Interviewer: Which surface of the target does the binder cover?

Designer: A mostly helical patch and adjoining loop near the C-terminal end of this Actinobacillus pleuropneumoniae calcium-binding protein sequence. Every structure and binding effect we discuss is computed, not measured.

Interviewer: The target reads: VTIKSFYNHVDYQFDKLEFADRSITRDELGKQGMALFGTDGDDNINDWGRNSVIDAGAGNDTVNGGNGDDTLIGGTGNDILKGSYGADTYIFSKGHGQDIVYEDTNNDNRARDIDTLKFTDINLSELWFSRENNDLIIKSLLSEDKVTVQNWYSHQDHKIENIRLSNEQTLVSTQVEKMVESMAGFAQKHGGEISLVSPEEVKQYINSLTAAL

The starting antibody Fv reads: VH: DVQLQESGPSLVKPSQTLSLTCSVTGDSEDDDSLSWIRKFPGNRLEYMGYVNYRGSYRYNPSLKSRISITRDTSKNQYYLDLNSVTTEDTATYYCANIGDDYWGQGTLVTVSA VL: DIVLTQSPATLSVTPGNSVSLSCRASQSIIVNLHWYQQKSHESPRLLIKYAKLSISGIPSRFSGSGSGTDFTLSINSVETEDFGMYFCQQFFDFPDTFGGGTKLEIK

Modelled complex:
């Protein structure tokens, strides 16, 4: 079941959907999952279903997946994605802009939830990892695209466990921390600013770093 | 190409301030940044600190408040001041670009009474 | 501070033979290590970046390997111009630190 253009400022509260030939209860809809689509404008999408796929579209969107194992796609624009409960997957692709992934939990269920940040078309060699205050910054070397994982450093439970690249390589949080620290040393050797470094030198360094993880 | 040259006194008395200048010539993407490194007798190297292109600096904690690294971008010159020197500060002093690929020739500074 | 231990302190070699110089870090520095050569009365010269990356103008007989805590500089077929001091430098955790050096000398 697909519901489009309904989720601009929606707090979703019905018991069932009725069709000419059958009905689906709210519980059945949550179990089957939903495909939810935003508009080209700024949307605020709050979902209560389980295992939903949410594509917020263009615009600067705010998405809350709620319960269940959700797939969150911000689309173009600068988006805020909150998976909340469940093992959620955040989808990021070239051109998706500057997005924030917000991890917020203080309960035991978070220790068992394995969230994934997936880069569908971006290789590890195209990404730069850094720390700003308590946030992890994952920036494209080829564009202005950026993912901020908010509060990554505030508590161990705020870390996204898996970062998956286009070649299906997955980095766990301890490998990400090694990359952040090594890349800080590299940046120091270039005055703190890698944008002026030869692209070939940066690529060679990243390849050597990833081979050593 | 970048060329770096250290200049300053070769002899300094204890308790005085050691002041060195690094003059940078040629073109470099690191025009506004520089490192100071020293080599003690016995071949021990110590990274003293740097200034980056934004004017931010970082000093080796072993030198605490004794060290100051400054720059004059209009002259393309960088300065090292080391206060309250002792004979333990006798070393060859090098400036280098912040990536450490280009080093000056070094200048030996002896601290003695 | 991260301590770099270089061994051996002195390495005697006949020109034409190959050698390996060791640098060990007190904690993992992953690949954040440079190798330098310093000949008598000269400034240090960067030989190898980031543990194993080659540098234009450095003879191909110099190569680097290792990651984490154990690093090696290899010199294939040592030439008379190669004698001098060799240093490693880490830049994983500030302040940068250097190893104590290995003196390469003629046997």
């Amino acid at each position: 079941v697909t519901i489009k253009s309904f989720y601009n400022h929606v707090d979703y509260q019905f018991d069932k959907l009725e069709f000419a030939d059958r009905s689906i209860t709210r519980d059945e809809l949550g179990k089957q999952g939903m495909a939810l689509f935003g508009t080209d404008g700024d949307d605020n999408i709050n979902d209560w279903g389980r295992n939903s796929v949410i594509d917020a579209g263009a615009g600067n969107d705010t998405v809350n997946g709620g319960n269940g194992d959700d797939t969150l796609i911000g689309g173009t624009g600068n988006d805020i994605l909150k998976g909340s409960y469940g093992a959620d997957t955040y989808i990021f692709s070239k051109g998706h802009g500057q997005d924030i992934v917000y991890e917020d939990t203080n309960n035991d269920n978070r220790a068992r939830d394995i969230d994934t940040l997936k880069f569908t078309d971006i290789n590890l060699s195209e990404l730069w990892f850094s720390r700003e205050n308590n946030d992890l910054i994952i920036k494209s070397l080829l564009s202005e695209d950026k993912v901020t994982v908010q509060n990554w450093y505030s508590h161990q439970d705020h870390k996204i466990e898996n970062i998956r690249l286009s070649n299906e390589q997955t980095l766990v949080s301890t490998q990400v921390e090694k990359m952040v620290e090594s890349m800080a040393g590299f940046a120091q050797k270039h005055g703190g600013e890698i944008s002026l470094v030869s692209p070939e030198e940066v690529k060679q360094y990243i390849n050597s770093l990833t081979a050593a993880l | 190409d970048v060329q770096l040259q250290e200049s300053g006194p070769s002899l300094v008395k204890p308790s005085q301030t050691l002041s060195l200048t690094c003059s940078v010539t040629g073109d470099s993407e690191d025009d506004d940044s520089l490192s100071w490194i020293r080599k003690f007798p016995g071949n021990r190297l110590e990274y003293m600190g740097y200034v980056n292109y934004r004017g931010s600096y970082r000093y080796n904690p072993s030198l605490k408040s004794r060290i100051s690294i400054t720059r004059d971008t209009s002259k393309n010159q960088y300065y090292l001041d080391l206060n309250s020197v002792t004979t333990e500060d006798t070393a060859t002093y090098y400036c280098a670009n912040i990536g450490d690929d280009y080093w000056g020739q070094g200048t030996l500074v002896t601290v003695s009474a | 501070d991260i301590v770099l231990t270089q061994s051996p302190a002195t390495l005697s070699v006949t020109p034409g033979n190959s050698v390996s110089l060791s640098c060990r870090a007190s904690q993992s520095i992953i690949v954040n290590l440079h190798w330098y050569q310093q000949k008598s009365h000269e400034s240090p010269r960067l030989l190898i970046k980031y543990a194993k990356l080659s540098i234009s103008g450095i003879p191909s007989r110099f190569s680097g390997s290792g990651s984490g805590t154990d690093f090696t500089l290899s010199i294939n077929s040592v030439e008379t111009e190669d004698f001098g001091m060799y240093f490693c430098q880490q830049f994983f955790d500030f302040p940068d630190t250097f190893g104590g050096g290995t003196k390469l000398e003629i046997k």

Numbering is sequential along each chain, with H: for heavy and L: for light. In CDR-L1, L:Asn32 packs against target Ser182 and hydrogen-bonds to it, backbone included. How does L:p.Asn32Ala stack up against the start?

Designer: Far behind in predicted binding, with no reliable pose. Alanine cannot make those side-chain hydrogen bonds, which probably anchor the loop.

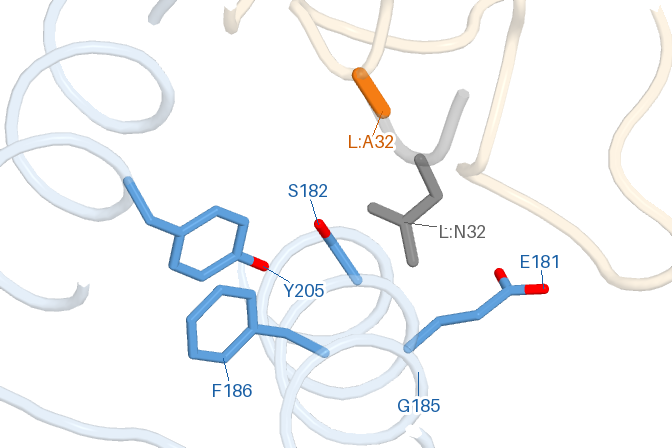
L:p.Asn32Ala near target Ser182, with the old side chain gray, the new one orange and target residues blue. These views use one predicted model apiece and draw its polar contacts as dashes; some don't hold up in repeat predictions, and the text doesn't count them.

Interviewer: H:Gly99 in CDR-H3 makes a backbone-to-backbone hydrogen bond with target Lys189. Would H:p.Gly99Trp mature affinity?

Designer: No, predicted affinity erodes, and the placement is uncertain. So close a backbone approach likely leaves little room for an indole.

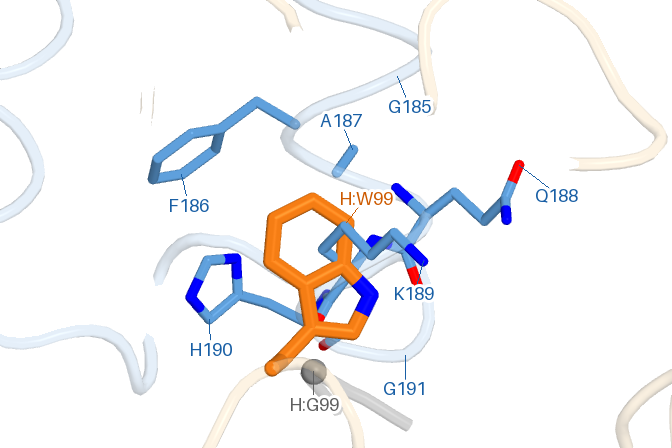
H:p.Gly99Trp laid onto the earlier pose, near target Lys189 and His190.

Interviewer: L:Phe91 in CDR-L3 rests on target Gly185 and Lys189. Up, down or flat for L:p.Phe91Ile?

Designer: Sharply down in the prediction, without a dependable pose. Branched isoleucine may not cover the helix as a flat ring does.

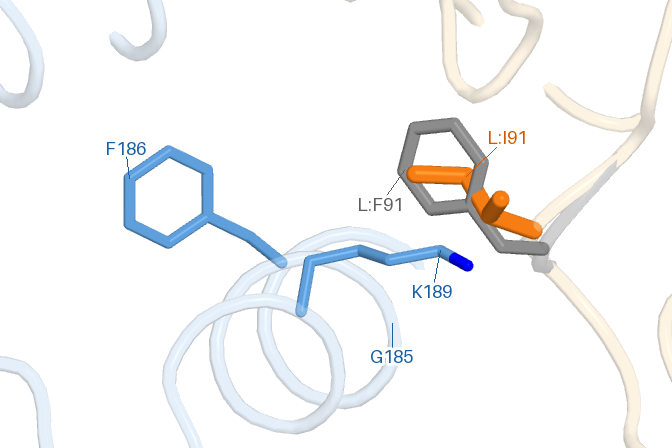
L:p.Phe91Ile laid onto the earlier pose, near target Gly185 and Lys189.

Interviewer: L:Asp96, also in CDR-L3, hydrogen-bonds to target Gln188 and forms a salt bridge with Lys189. How does L:p.Asp96Thr compare?

Designer: It is predicted to fall far behind, and no pose is convincing. Losing the negative charge that meets the lysine is the likely cost.

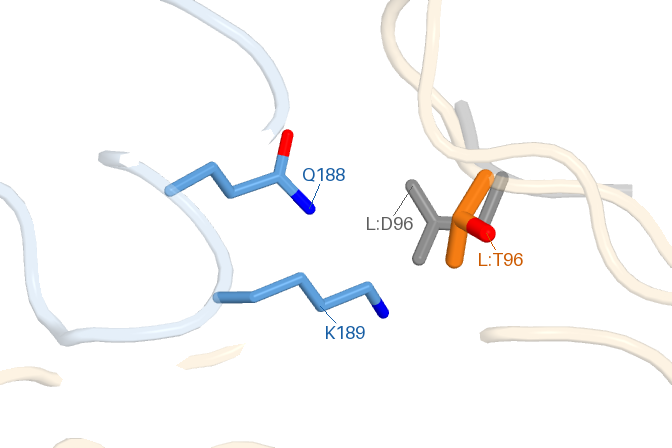
L:p.Asp96Thr laid onto the earlier pose, near target Gln188 and Lys189.

Interviewer: L:Tyr50 in CDR-L2 lies against target Phe186 and Tyr205. Is L:p.Tyr50Phe affinity-maturing?

Designer: No, computed affinity drops steeply, leaving the pose unresolved. Only the hydroxyl goes, so it may serve a polar neighbour such as target Glu201, though the starting contacts don't show that.

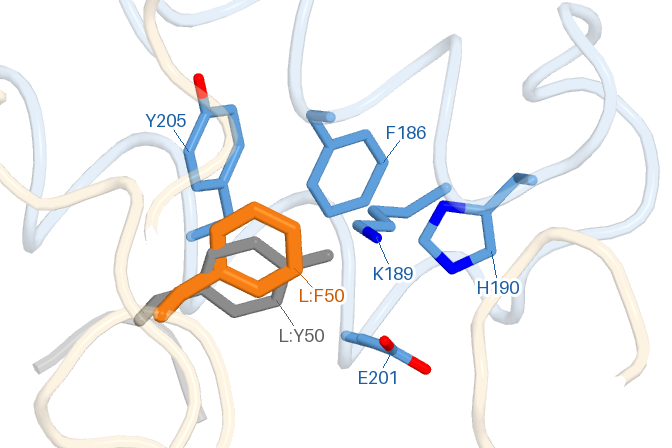
L:p.Tyr50Phe near target Phe186, Glu201 and Tyr205.

Interviewer: Nearby, L:Lys52 just grazes target Ser208. Which way does L:p.Lys52Tyr move binding?

Designer: Down, by prediction, with no trustworthy pose. Such a faint contact doesn't explain the loss.

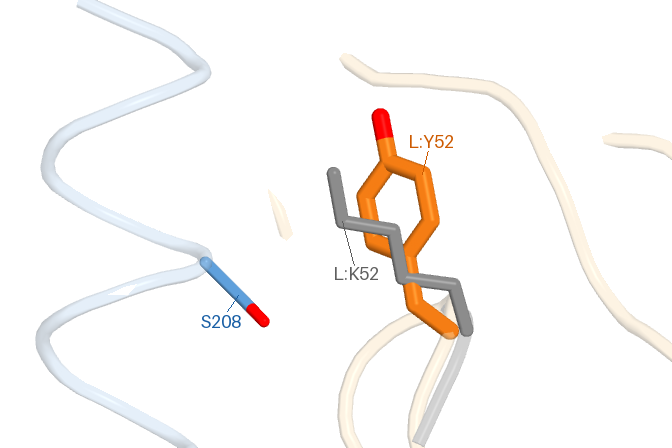
L:p.Lys52Tyr near target Ser208.

Interviewer: L:Phe92 in CDR-L3 covers target Glu181 and Ser182. Where does L:p.Phe92Ile stand?

Designer: Behind in modelled binding, and its placement is unclear. The ring's broad face probably matters more than hydrophobicity alone.

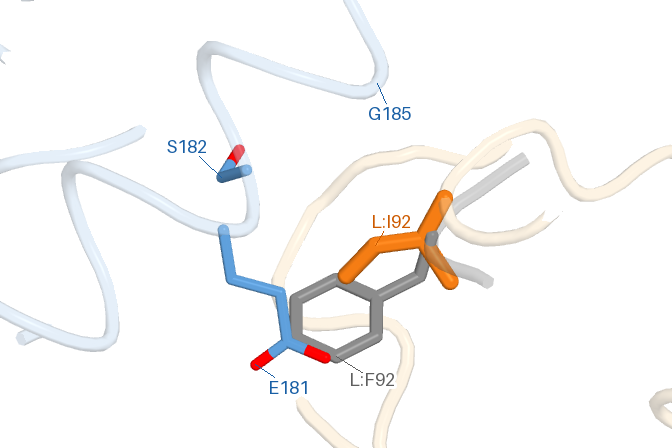
L:p.Phe92Ile near target Glu181 and Ser182.

Interviewer: Back to L:Tyr50, against target Phe186 and Tyr205. Would L:p.Tyr50Trp count as maturation?

Designer: No, expected affinity erodes badly, again without a settled pose. With phenylalanine also losing, the site seems to need tyrosine's particular shape and hydroxyl. The start remains the best design so far.

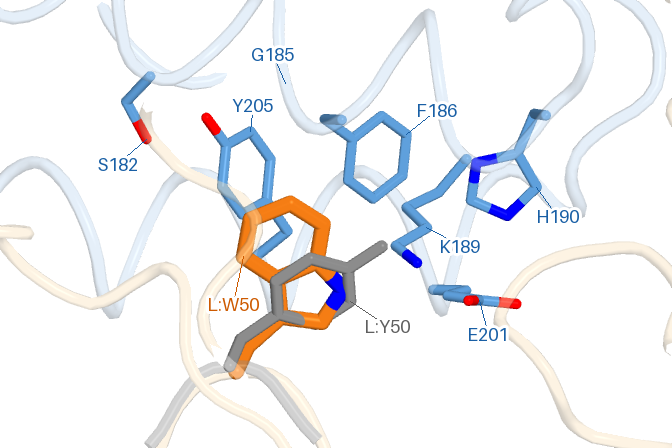
L:p.Tyr50Trp near target Phe186 and Tyr205.

Interviewer: L:Asp96 engages target Gln188 and Lys189. Up, down or flat for L:p.Asp96Glu?

Designer: Strongly up in the prediction, so it carries forward. Glutamate keeps the Lys189 salt bridge but gives up the Gln188 bond. H:Tyr50 now bonds to Gln188 and touches target Gly191, while H:Tyr53 reaches target Leu196. L:Phe91 loses its Gly185 contact, and L:Asp93 no longer sits near the like charge of target Glu181. Given the threonine result, the charge seems necessary, and the extra methylene may let both chains settle better.

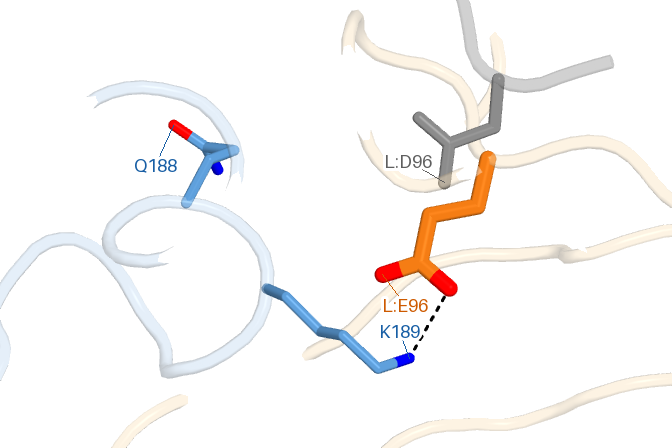
L:p.Asp96Glu near target Gln188 and Lys189.

Interviewer: H:Ile98 in CDR-H3 leans on target His190. How does H:p.Ile98Ser stack up against the best design so far?

Designer: Ahead in predicted binding, and it is kept too. Serine still touches His190. L:Tyr50 adds packing with target Gln204 and Ser208, while L:Phe94 loses contact with Gln188. A small polar residue may fit more easily beside the histidine.

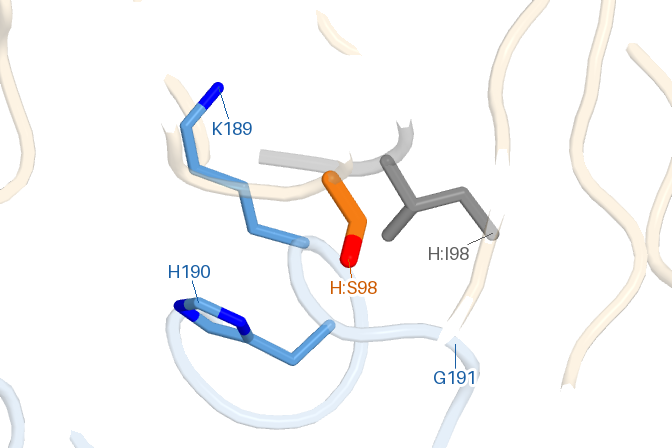
H:p.Ile98Ser near target Lys189, His190 and Gly191.

Interviewer: L:Phe91 now sits against target Phe186 and Lys189. Does L:p.Phe91Asp mature affinity?

Designer: No, computed affinity falls heavily, and no credible pose emerges. Even beside a lysine, an acid is no replacement. As with isoleucine, the missing aromatic face is the probable reason.

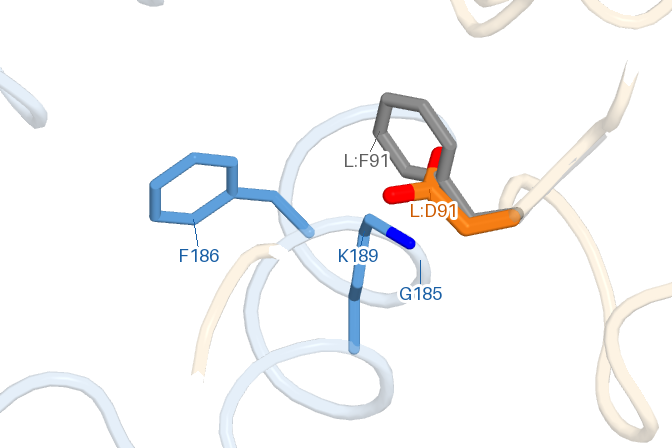
L:p.Phe91Asp laid onto the earlier pose, near target Phe186 and Lys189.

Interviewer: L:Asn32 still packs against and hydrogen-bonds to target Ser182. Which direction for L:p.Asn32His?

Designer: About flat in the prediction, so asparagine stays. Histidine keeps the packing and the bond to Ser182's backbone, loses the other bond, and both touches and hydrogen-bonds to target Tyr205. H:Tyr53 loses contacts with target Glu193 and Ser195. Unlike alanine, histidine can still donate a hydrogen bond, which may be what this position needs.

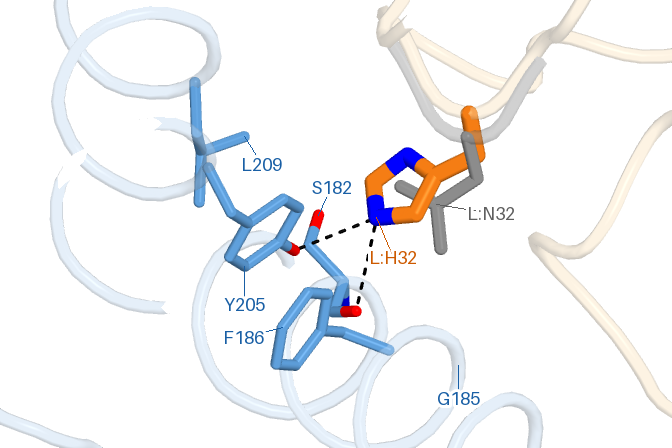
L:p.Asn32His near target Ser182 and Tyr205.

Interviewer: L:Asp93 in CDR-L3 has no persistent target contact at this point. How does L:p.Asp93Lys compare?

Designer: It is predicted to come out ahead and becomes the best design so far. Lysine makes no lasting contact either, and H:Ser98 loses its packing with target His190, so contacts don't explain the gain. Longer-range electrostatics with target Glu181 is one possibility.

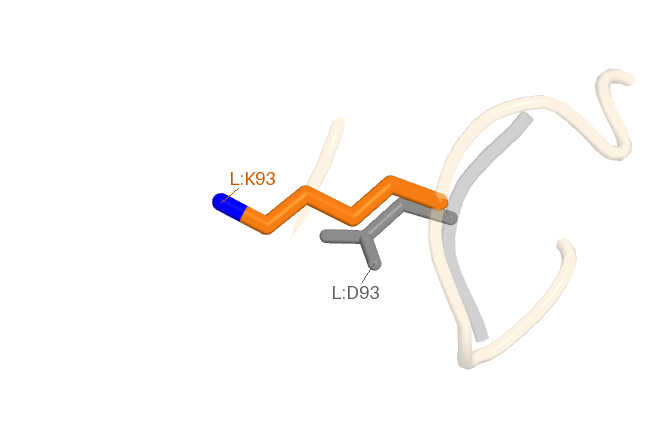
L:p.Asp93Lys, with no target residue close enough to draw.

Interviewer: H:Asp32 in CDR-H1 rests against target Leu196. Would H:p.Asp32Lys be a maturing substitution?

Designer: No, predicted affinity stays roughly flat, and aspartate remains. Lysine only brushes Leu196, while H:Asn52 picks up contact with it, perhaps compensating. Charge seems to matter little here.

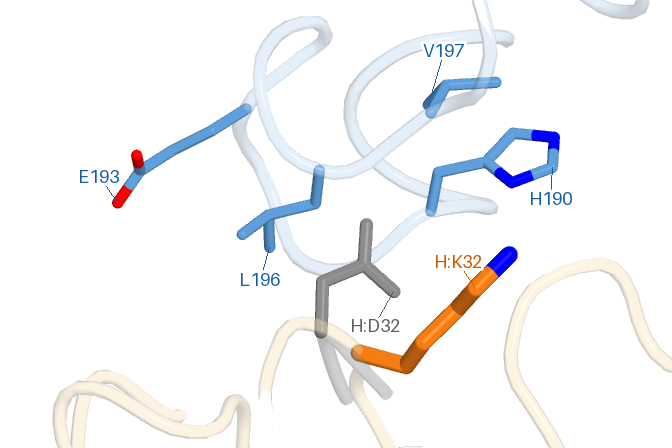
H:p.Asp32Lys near target Glu193 and Leu196.

Interviewer: Which candidate is best overall?

Designer: The one carrying H:p.Ile98Ser/L:p.Asp93Lys/L:p.Asp96Glu. Its predicted binding is far better than the start's, and its interface is confidently modelled.

Its sequence is: VH: DVQLQESGPSLVKPSQTLSLTCSVTGDSEDDDSLSWIRKFPGNRLEYMGYVNYRGSYRYNPSLKSRISITRDTSKNQYYLDLNSVTTEDTATYYCANSGDDYWGQGTLVTVSA VL: DIVLTQSPATLSVTPGNSVSLSCRASQSIIVNLHWYQQKSHESPRLLIKYAKLSISGIPSRFSGSGSGTDFTLSINSVETEDFGMYFCQQFFKFPETFGGGTKLEIK

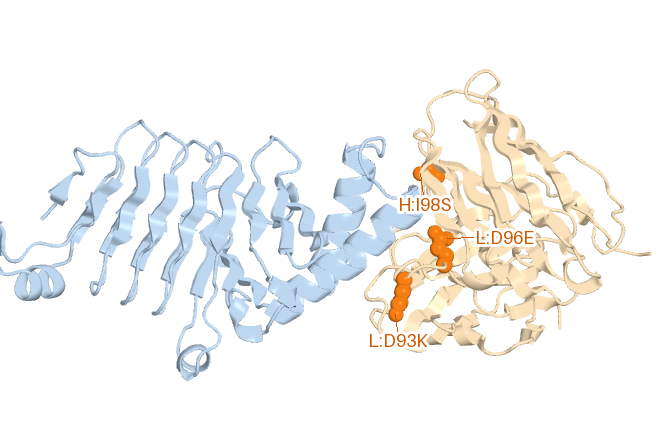
The whole final complex, with the target pale blue, the binder pale orange and side chains differing from the start as orange spheres.

Interviewer: What does this target want from a binder?

Designer: The predictions favor surrounding target Lys189: salt bridges from L:Glu96 and H:Asp100, a backbone bond from H:Gly99, a hydrogen bond from L:Gln89, and packing from L:Phe91 and L:His34.

Along the helices, they favor rings at L:Phe91 and L:Phe92, and a hydrogen-bond donor at L:Asn32 facing target Ser182. They single out tyrosine at L:Tyr50, which in the final model packs against target Phe186 and Tyr205 and hydrogen-bonds to Glu201. They also prefer small, polar H:Ser98, finally hydrogen-bonded to target His190, and lysine over aspartate at L:93. Salt bridges from H:Arg54 to target Glu193 and L:Lys49 to Glu201 persist, though no candidate tests them.

The predictions argue against bulk at H:Gly99, tyrosine in place of L:Lys52, replacing those three light-chain aromatics, stripping the donor from L:Asn32, or removing the negative charge at L:96.